# Mutating a nanobody against ribosomal protein uL10

The target is large ribosomal subunit protein uL10 from Pseudomonadota.

Target sequence: MGLSLDDKKAVVAEVSAQVANAQTIAVAEYRGIEVGDLTQLRKKARESGVYLRVLKNTLVRRAVAGTSFEGLSAAMTGPLIYSMSQDAVAAAKVLNDFAKTNDKLVLKAGCYSGKVLDQAAVKALASIPSRE

Starting nanobody: EVKLVESGGGLVQPGGSLRLSCAASGFSGIILEMAWYRQTPGKQRDLVADILIVGTTQYGDSVKGRFTISRDNTKNTVYLQMNSLKPEDTAVYYCTAELYGSRGSFGNYISWGQGTQVTVSS

This is the structural model for those sequences.
């Protein structure tokens, strides 16, 4: 089953805080991703300032309800990893770059400041060069 | 400093059409989003339409189905095709651009044009 009611409230509160600060949220499907690969993905996310977490879809739906990201709920099916960032590109780029070398993770959708991005659009967003 | 130059406004009869354009220049980096807002006297500016560099669009409810936003990324120009114009579309129309050009942490620099008047009257 999962988390207690108090634990679910804590997760929703944490995710809500991240959603409030995000410019972009991206979503990737995963199947059989190994612990080592997930550790590498988490490392890349930290290096890019990206909040990245495997989350239950129902909790994320609650966290985005009433926000500009609410439209992303339609894509929240199956086993998902969520990335969120104040940067326009980083959340999508971290997932997309990792997916290029690991077929167990597939970028699915995103949302940029209230605009829902299908797979093609979020991949295009991920391809924009980051500035250093 | 980015410079936004709107054009295409004017006087048109109800049911008519206009095409607005807005060209961006004088910047470095990438324009992630361009948009049109409009303002009538005594009211706040309202979103008419926006378009991301990746092609995704959004429209205000009152213009959905009548207006079409598009952009030419090679010319850094956004267009607003306005069909089936109504008197309530009368407003000053402003172009905006949001730039992505710093270390990836700040994508919210927004510039505004000076506006172009659209008047729908018989």
């Amino acid at each position: 089953m999962g988390l207690s009611l108090d634990d679910k409230k804590a997760v929703v509160a944490e995710v809500s805080a991240q959603v409030a600060n995000a410019q972009t949220i991206a979503v990737a499907e995963y199947r059989g991703i190994e612990v080592g690969d997930l550790t590498q993905l988490r490392k890349k996310a930290r290096e890019s300032g990206v909040y990245l977490r495997v989350l239950k879809n129902t909790l994320v739906r609650r966290a985005v309800a009433g926000t500009s990201f609410e439209g992303l709920s339609a894509a929240m099916t199956g086993p998902l990893i969520y990335s969120m960032s104040q940067d326009a590109v980083a959340a999508a780029k971290v997932l997309n770059d990792f997916a290029k070398t690991n077929d167990k993770l597939v970028l699915k959708a995103g949302c940029y400041s209230g605009k829902v991005l299908d797979q093609a659009a979020v991949k295009a967003l991920a391809s924009i060069p980051s500035r250093e | 400093e980015v410079k936004l130059v709107e054009s295409g406004g004017g006087l048109v009869q109800p049911g008519g059409s206009l095409r607005l354009s807005c060209a961006a220049s004088g910047f470095s980096g990438i324009i992630l989003e361009m948009a049109w807002y409009r303002q009538t006297p005594g009211k706040q500016r309202d979103l008419v339409a926006d378009i991301l560099i990746v092609g995704t669009t959004q429209y205000g409810d009152s213009v959905k189905g009548r207006f079409t936003i598009s952009r030419d990324n090679t010319k850094n120009t956004v267009y607003l095709q306005m069909n089936s114009l109504k008197p309530e579309d009368t407003a000053v129309y402003y172009c905006t651009a949001e730039l992505y050009g710093s270390r990836g942490s700040f994508g919210n620099y927004i510039s505004w044009g000076q506006g172009t008047q659209v008047t729908v009257s018989s």

Every structure and binding outcome here is a computer prediction, not a measurement.

## Step 1

The starting nanobody, our first parent, receives D50->E + V54->L + E98->R + S102->E. D50 forms a salt bridge with target K115, V54 rests against the target's helical A124 and L125, E98 hydrogen-bonds to target Q23 and Y112, and S102 grazes target R131.

The set is predicted to destabilize the complex severely, and no reliable pose emerges. Charge reversal at 98 or crowding at 54 could be responsible.

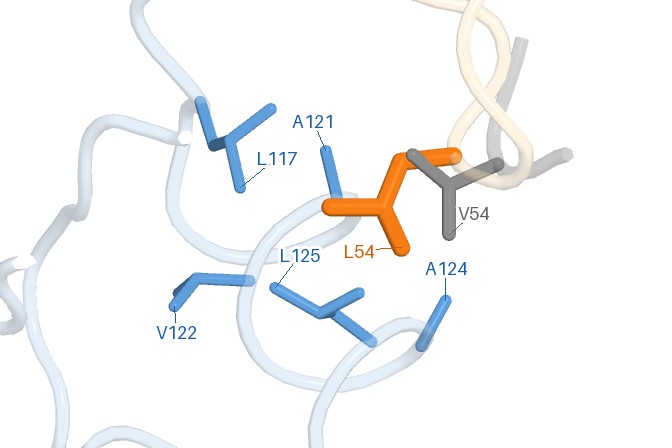
V54->L overlaid on the parent's pose, with the old side chain gray, the new one orange, and target residues, including A124 and L125, blue. The close-ups each come from a single predicted structure, whose polar contacts are dashed; the text counts only contacts that most of the models share.

## Step 2

T56->V + N108->I replaces two polar residues: T56 lies against target L117, and N108 hydrogen-bonds to target Q23.

The modelled interaction gets weaker. V56 touches target K115 and L117, but I108 merely leans on Q23, and binder E98 also loses its bond to that glutamine. The lost hydrogen bonds probably outweigh the added packing.

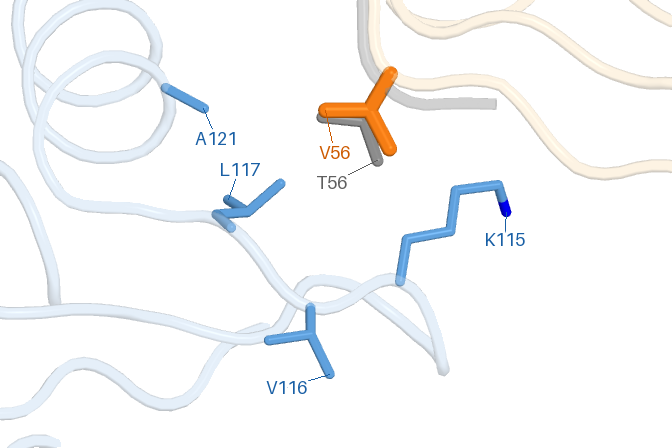
T56->V beside target K115, V116, L117 and A121.

## Step 3

Next comes I30->F + E33->D + L52->Y + Y100->H. I30 brushes target I128 and P129, E33 pairs with target K115, and L52 sits against target Y112 and K115. Y100, in CDR3, hydrogen-bonds to target D87 and packs against it, A88, V89 and I128.

The modelled interface deteriorates sharply, leaving no trustworthy pose. Histidine may be unable to match tyrosine's reach, though any of the four could contribute.

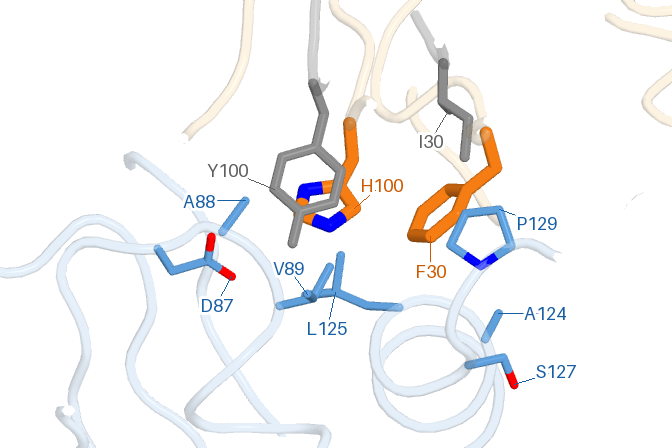
Y100->H and I30->F with target residues including D87, A88, V89 and P129.

## Step 4

D50->S + R103->L + G104->A + S105->P removes an acid paired with target K115 and alters three CDR3 residues lacking steady target contacts.

The combination is predicted to be harmless but no improvement, so the parent stays. S50 hardly reaches K115, and the CDR3 trio remains unengaged. Binder Q58 gains a hydrogen bond to that lysine, perhaps compensating for the salt bridge.

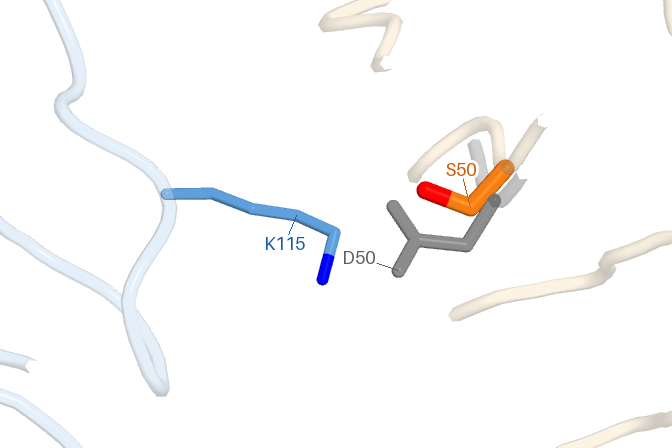
D50->S next to target K115.

## Step 5

In L52->K + Y100->K + G104->M + G107->M, lysines replace the leucine on target Y112 and K115 and the tyrosine on the target's D87 loop. Neither glycine has a steady partner.

This is predicted to impair binding greatly. No pose is dependable, but burying charges on largely nonpolar patches is a plausible cost.

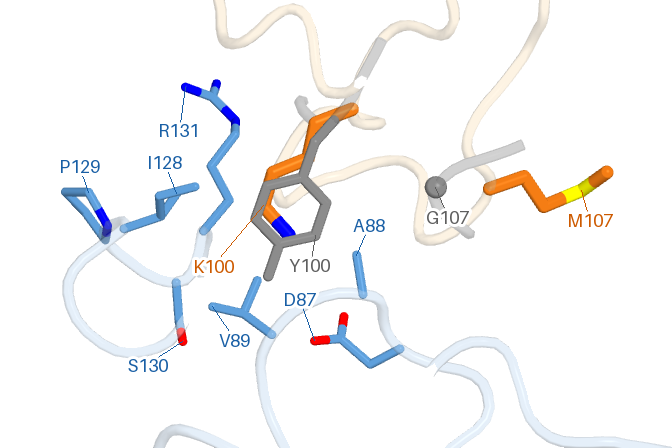
Y100->K and G107->M overlaid on the parent's pose, near target D87 to V89 and I128 to R131.

## Step 6

Q58->D + N108->I changes a CDR2 glutamine that skims target G114 and K115, along with the asparagine bonded to target Q23.

The pair is predicted to destabilize the complex. D58 only grazes K115, and binder positions 98 and 108 again lose their hydrogen bonds to Q23. The echo of step 2 points toward N108->I, whose side chain cannot hydrogen-bond.

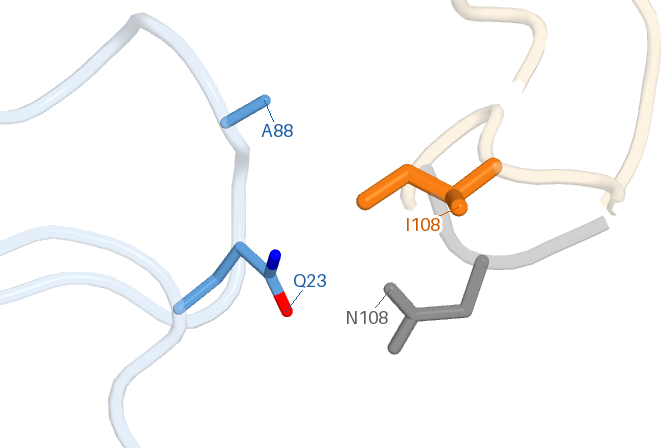
N108->I beside target Q23 and A88.

## Step 7

The mutations are I30->F + Q58->Y + Y100->I + G104->V. I30 lightly touches target I128 and P129, Q58 skims target G114 and K115, and G104 has no steady contact. Y100 covers the target's D87 loop and I128.

The modelled interaction gets much weaker, with no credible pose. Losing the tyrosine's ring and hydroxyl is a likely cause, although the two new aromatics may also crowd the site.

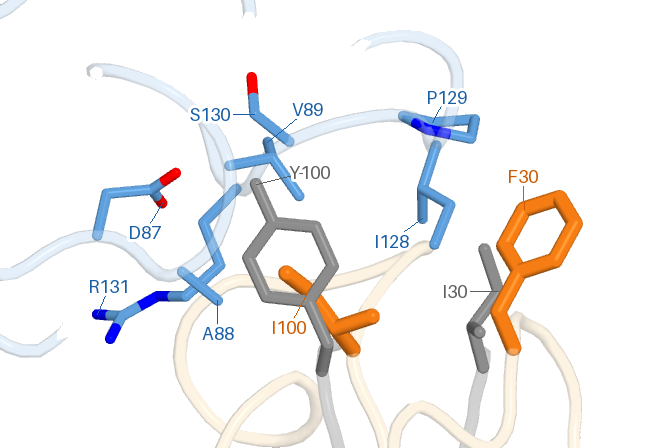
Y100->I and I30->F with target D87 to V89 and I128 to R131.

## Step 8

E33->I + Q58->D + S102->P + F106->H replaces the CDR1 acid paired with target K115. Q58 brushes that same lysine, S102 grazes target R131, and F106 has no lasting contact.

The modelled interface improves, and this variant becomes the parent. I33 packs against target Y112, binder N108 gains a hydrogen bond to that tyrosine, and binder T56 now lies against K115. D58 contacts K115 only faintly, while P102 and H106 have no steady partners. Better engagement of Y112 seems the likeliest explanation, though no mutation is isolated.

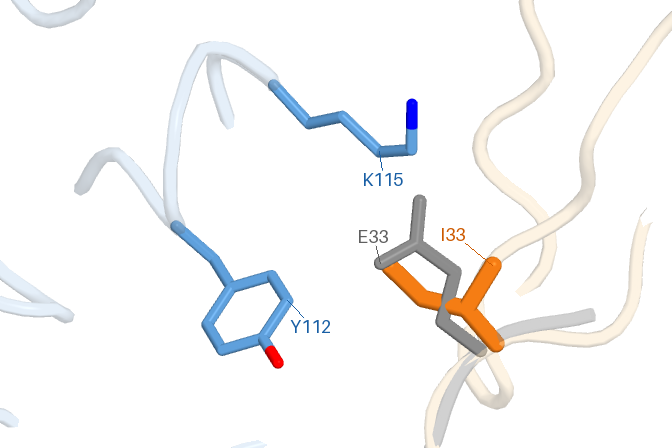
E33->I with target Y112 and K115.

## Step 9

On the new parent, E98->D + Y100->A shortens two CDR3 side chains, which hydrogen-bond to target Y112 and D87 respectively.

The pair is predicted to be very harmful, and the pose becomes uncertain. Aspartate keeps the charge but may fall short of Y112, while alanine offers little of the ring's packing surface.

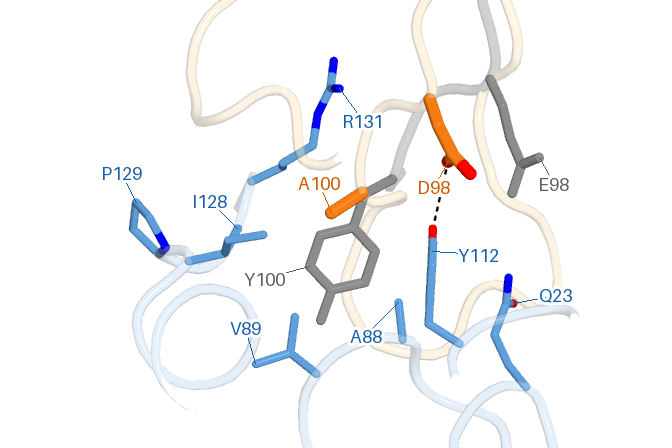
Y100->A and E98->D among target residues including Q23, V89, Y112 and I128.

## Step 10

L52->Q + E98->A alters two neighbours of target Y112: L52 packs against it and target K115, and E98 hydrogen-bonds to it.

This is predicted to impair binding severely, and no convincing pose remains. Y100 is intact here, which suggests that the contacts around Y112 matter in their own right.

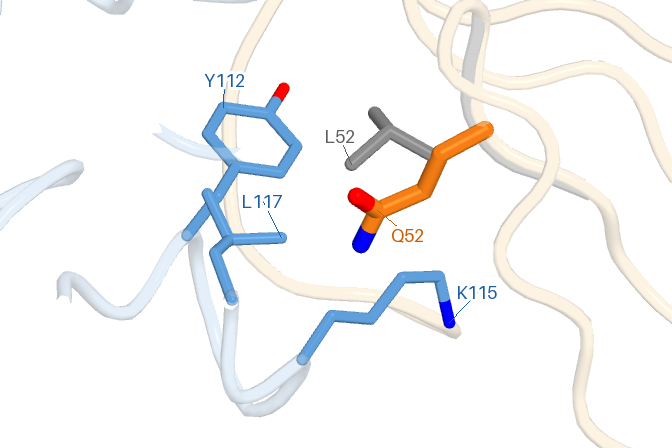
L52->Q overlaid on the parent's pose, beside target Y112, K115 and L117.

## Step 11

I33->Y + T56->Q enlarges the binder residues resting on target Y112 and K115 respectively.

The modelled interface deteriorates badly. Q56 hydrogen-bonds to the backbone of target V116 and touches target L117, but Y33 scarcely meets Y112. The ring may not fit where isoleucine does, and the new hydrogen bond does not rescue the design.

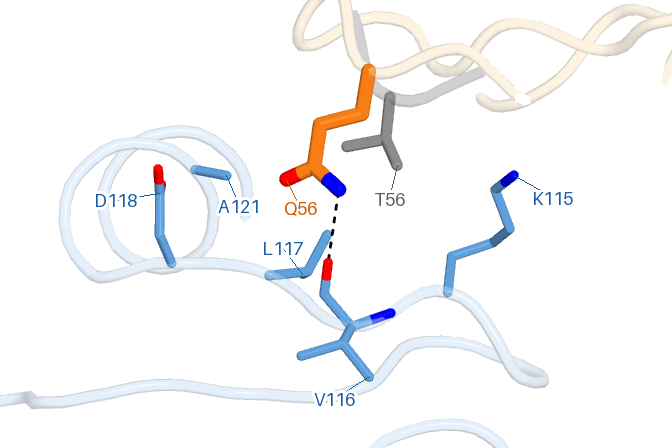
T56->Q alongside target K115 to D118 and A121.

## Step 12

With L52->H + Y100->I, a polar ring replaces the leucine on target Y112 and K115, and a branched aliphatic replaces the tyrosine bonded to target D87.

The modelled interaction gets far weaker. Without a reliable pose the cause is uncertain, but two packing sites are probably disturbed at once.

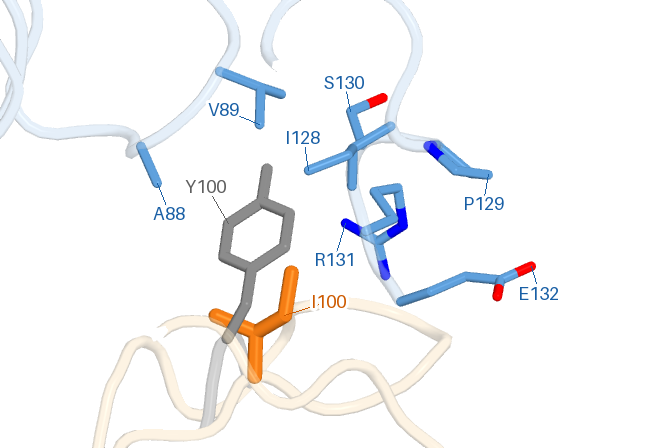
Y100->I overlaid on the parent's pose, near target A88, V89 and I128 to E132.

## Step 13

T56->Q + Y100->L changes the threonine against target K115 and the tyrosine spanning the target's D87 loop and I128.

Together they are predicted to destabilize the complex greatly, leaving the pose unresolved. Hydrophobicity alone may be insufficient at 100, though Q56, also present in step 11, could share the blame.

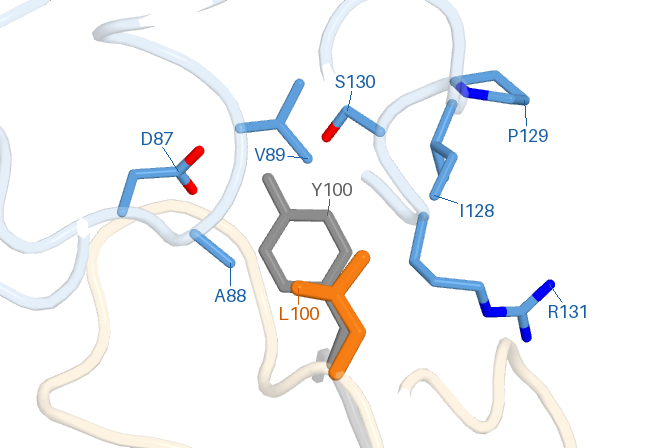
Y100->L with target D87 to V89 and I128 to R131.

## Step 14

Here the parent receives G29->E + V54->I + T56->E + N108->L. G29 has no steady partner, V54 meets target A124 and L125, T56 touches target K115, and N108 hydrogen-bonds to target Q23 and Y112.

The set is predicted to be highly harmful, with no dependable pose. Leucine cannot make the asparagine's side-chain bonds, which may explain part of the loss.

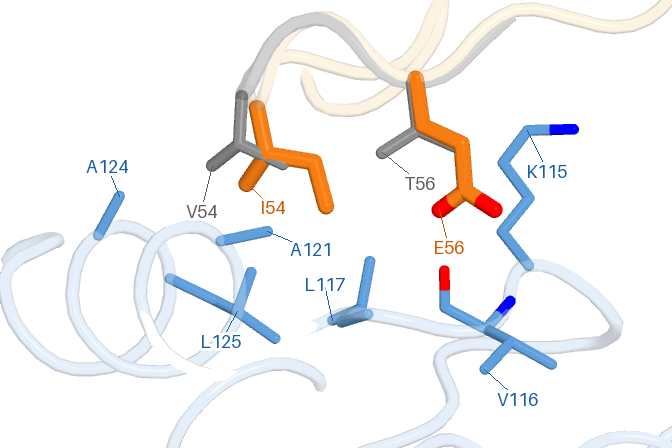
T56->E and V54->I overlaid on the parent's pose, with target residues including K115, L117, A124 and L125.

## Step 15

T56->V + S105->G swaps a hydroxyl for a methyl beside target K115 and trims a CDR3 serine with no steady contact.

The pair is predicted to improve binding and is carried forward as the parent. V56 packs against target K115 and L117, while G105 just brushes target R131. Valine plausibly suits the leucine and the lysine's aliphatic stem, though glycine may help by relaxing the loop. This adds to the suspicion that N108->I is the liability in step 2.

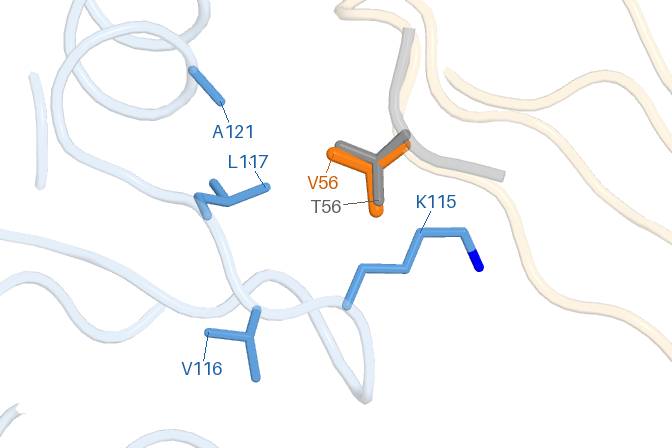
T56->V near target K115, V116, L117 and A121.

## Step 16

The next set is I30->H + D50->Y + V56->M + P102->A. D50 forms a salt bridge with target K115, and V56 lies against target K115 and L117. In this parent, I30 grazes target I128 and P129, and P102 grazes target R131.

The modelled interface deteriorates steeply, and no pose can be trusted. Since a small serine is tolerated at 50 in step 4, added bulk around K115 seems a likelier cause than lost charge alone.

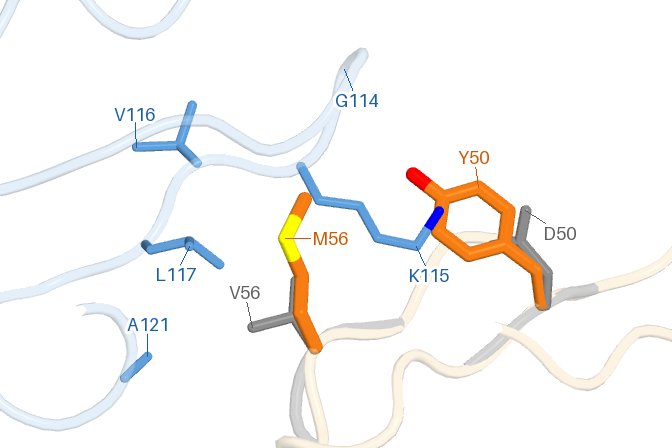
V56->M and D50->Y overlaid on the parent's pose, beside target G114 to L117 and A121.

## Step 17

D58->T + E98->F + Y100->H + H106->T alters CDR2 and CDR3. D58 now forms a salt bridge with target K115, E98 hydrogen-bonds to target Y112, and H106 skims target R131. Y100 keeps its earlier contacts, also touches target S130 and R131, and hydrogen-bonds to the latter's backbone.

These mutations are predicted to impair binding heavily. The pose is unreliable, probably because several polar anchors change together.

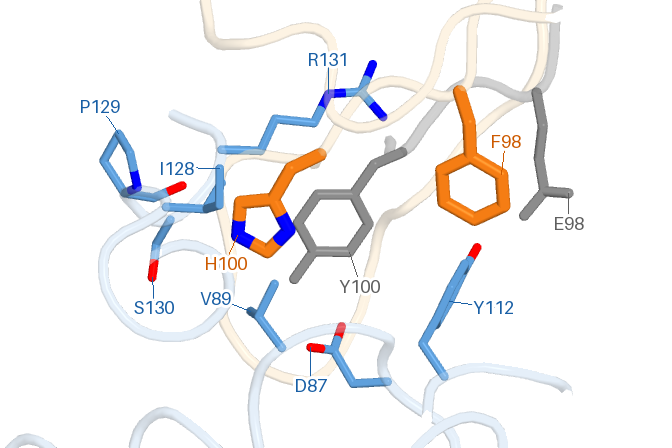
Y100->H and E98->F among target residues including D87, Y112, I128 and R131.

## The resulting design

The best design comes from step 15 and carries E33->I + T56->V + Q58->D + S102->P + S105->G + F106->H. It is predicted to bind far better than the start, with moderate confidence in the modelled interface.

Final sequence: EVKLVESGGGLVQPGGSLRLSCAASGFSGIILIMAWYRQTPGKQRDLVADILIVGVTDYGDSVKGRFTISRDNTKNTVYLQMNSLKPEDTAVYYCTAELYGPRGGHGNYISWGQGTQVTVSS

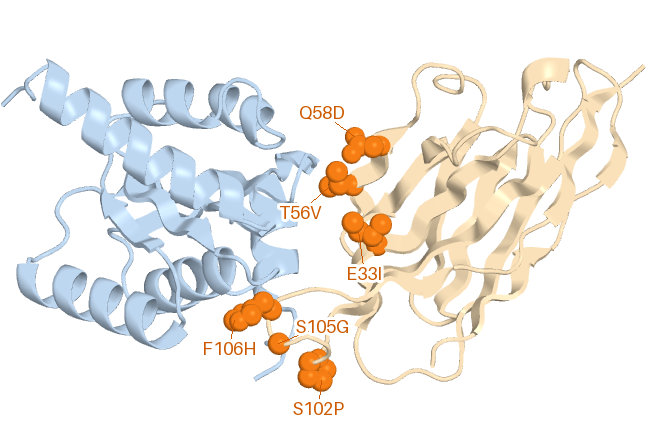
The final complex, with the target pale blue, the binder pale orange and side chains that differ from the start as orange spheres.

## What this target wants

The predictions favor tyrosine at binder position 100, bonding to target D87 and packing between the target's D87 to V89 and I128 to R131 loops. Every replacement accompanies a large predicted loss, although none is tested alone.

Around target Y112, they favor aliphatic I33 and L52 together with hydrogen bonds from E98 and N108, the latter also reaching target Q23. Compact valines appear to suit binder position 54, against target A124 and L125, and position 56, against target K115 and L117. Binder D50 and D58 pair with K115, though individual salt bridges to this lysine seem expendable.

Binder positions 102 to 106 look the most open to variation. The predictions argue against extra bulk at 33, 50 and 56, polar or charged residues at 52, and hydrophobic replacements for the hydrogen-bonding side chains at 98 and 108.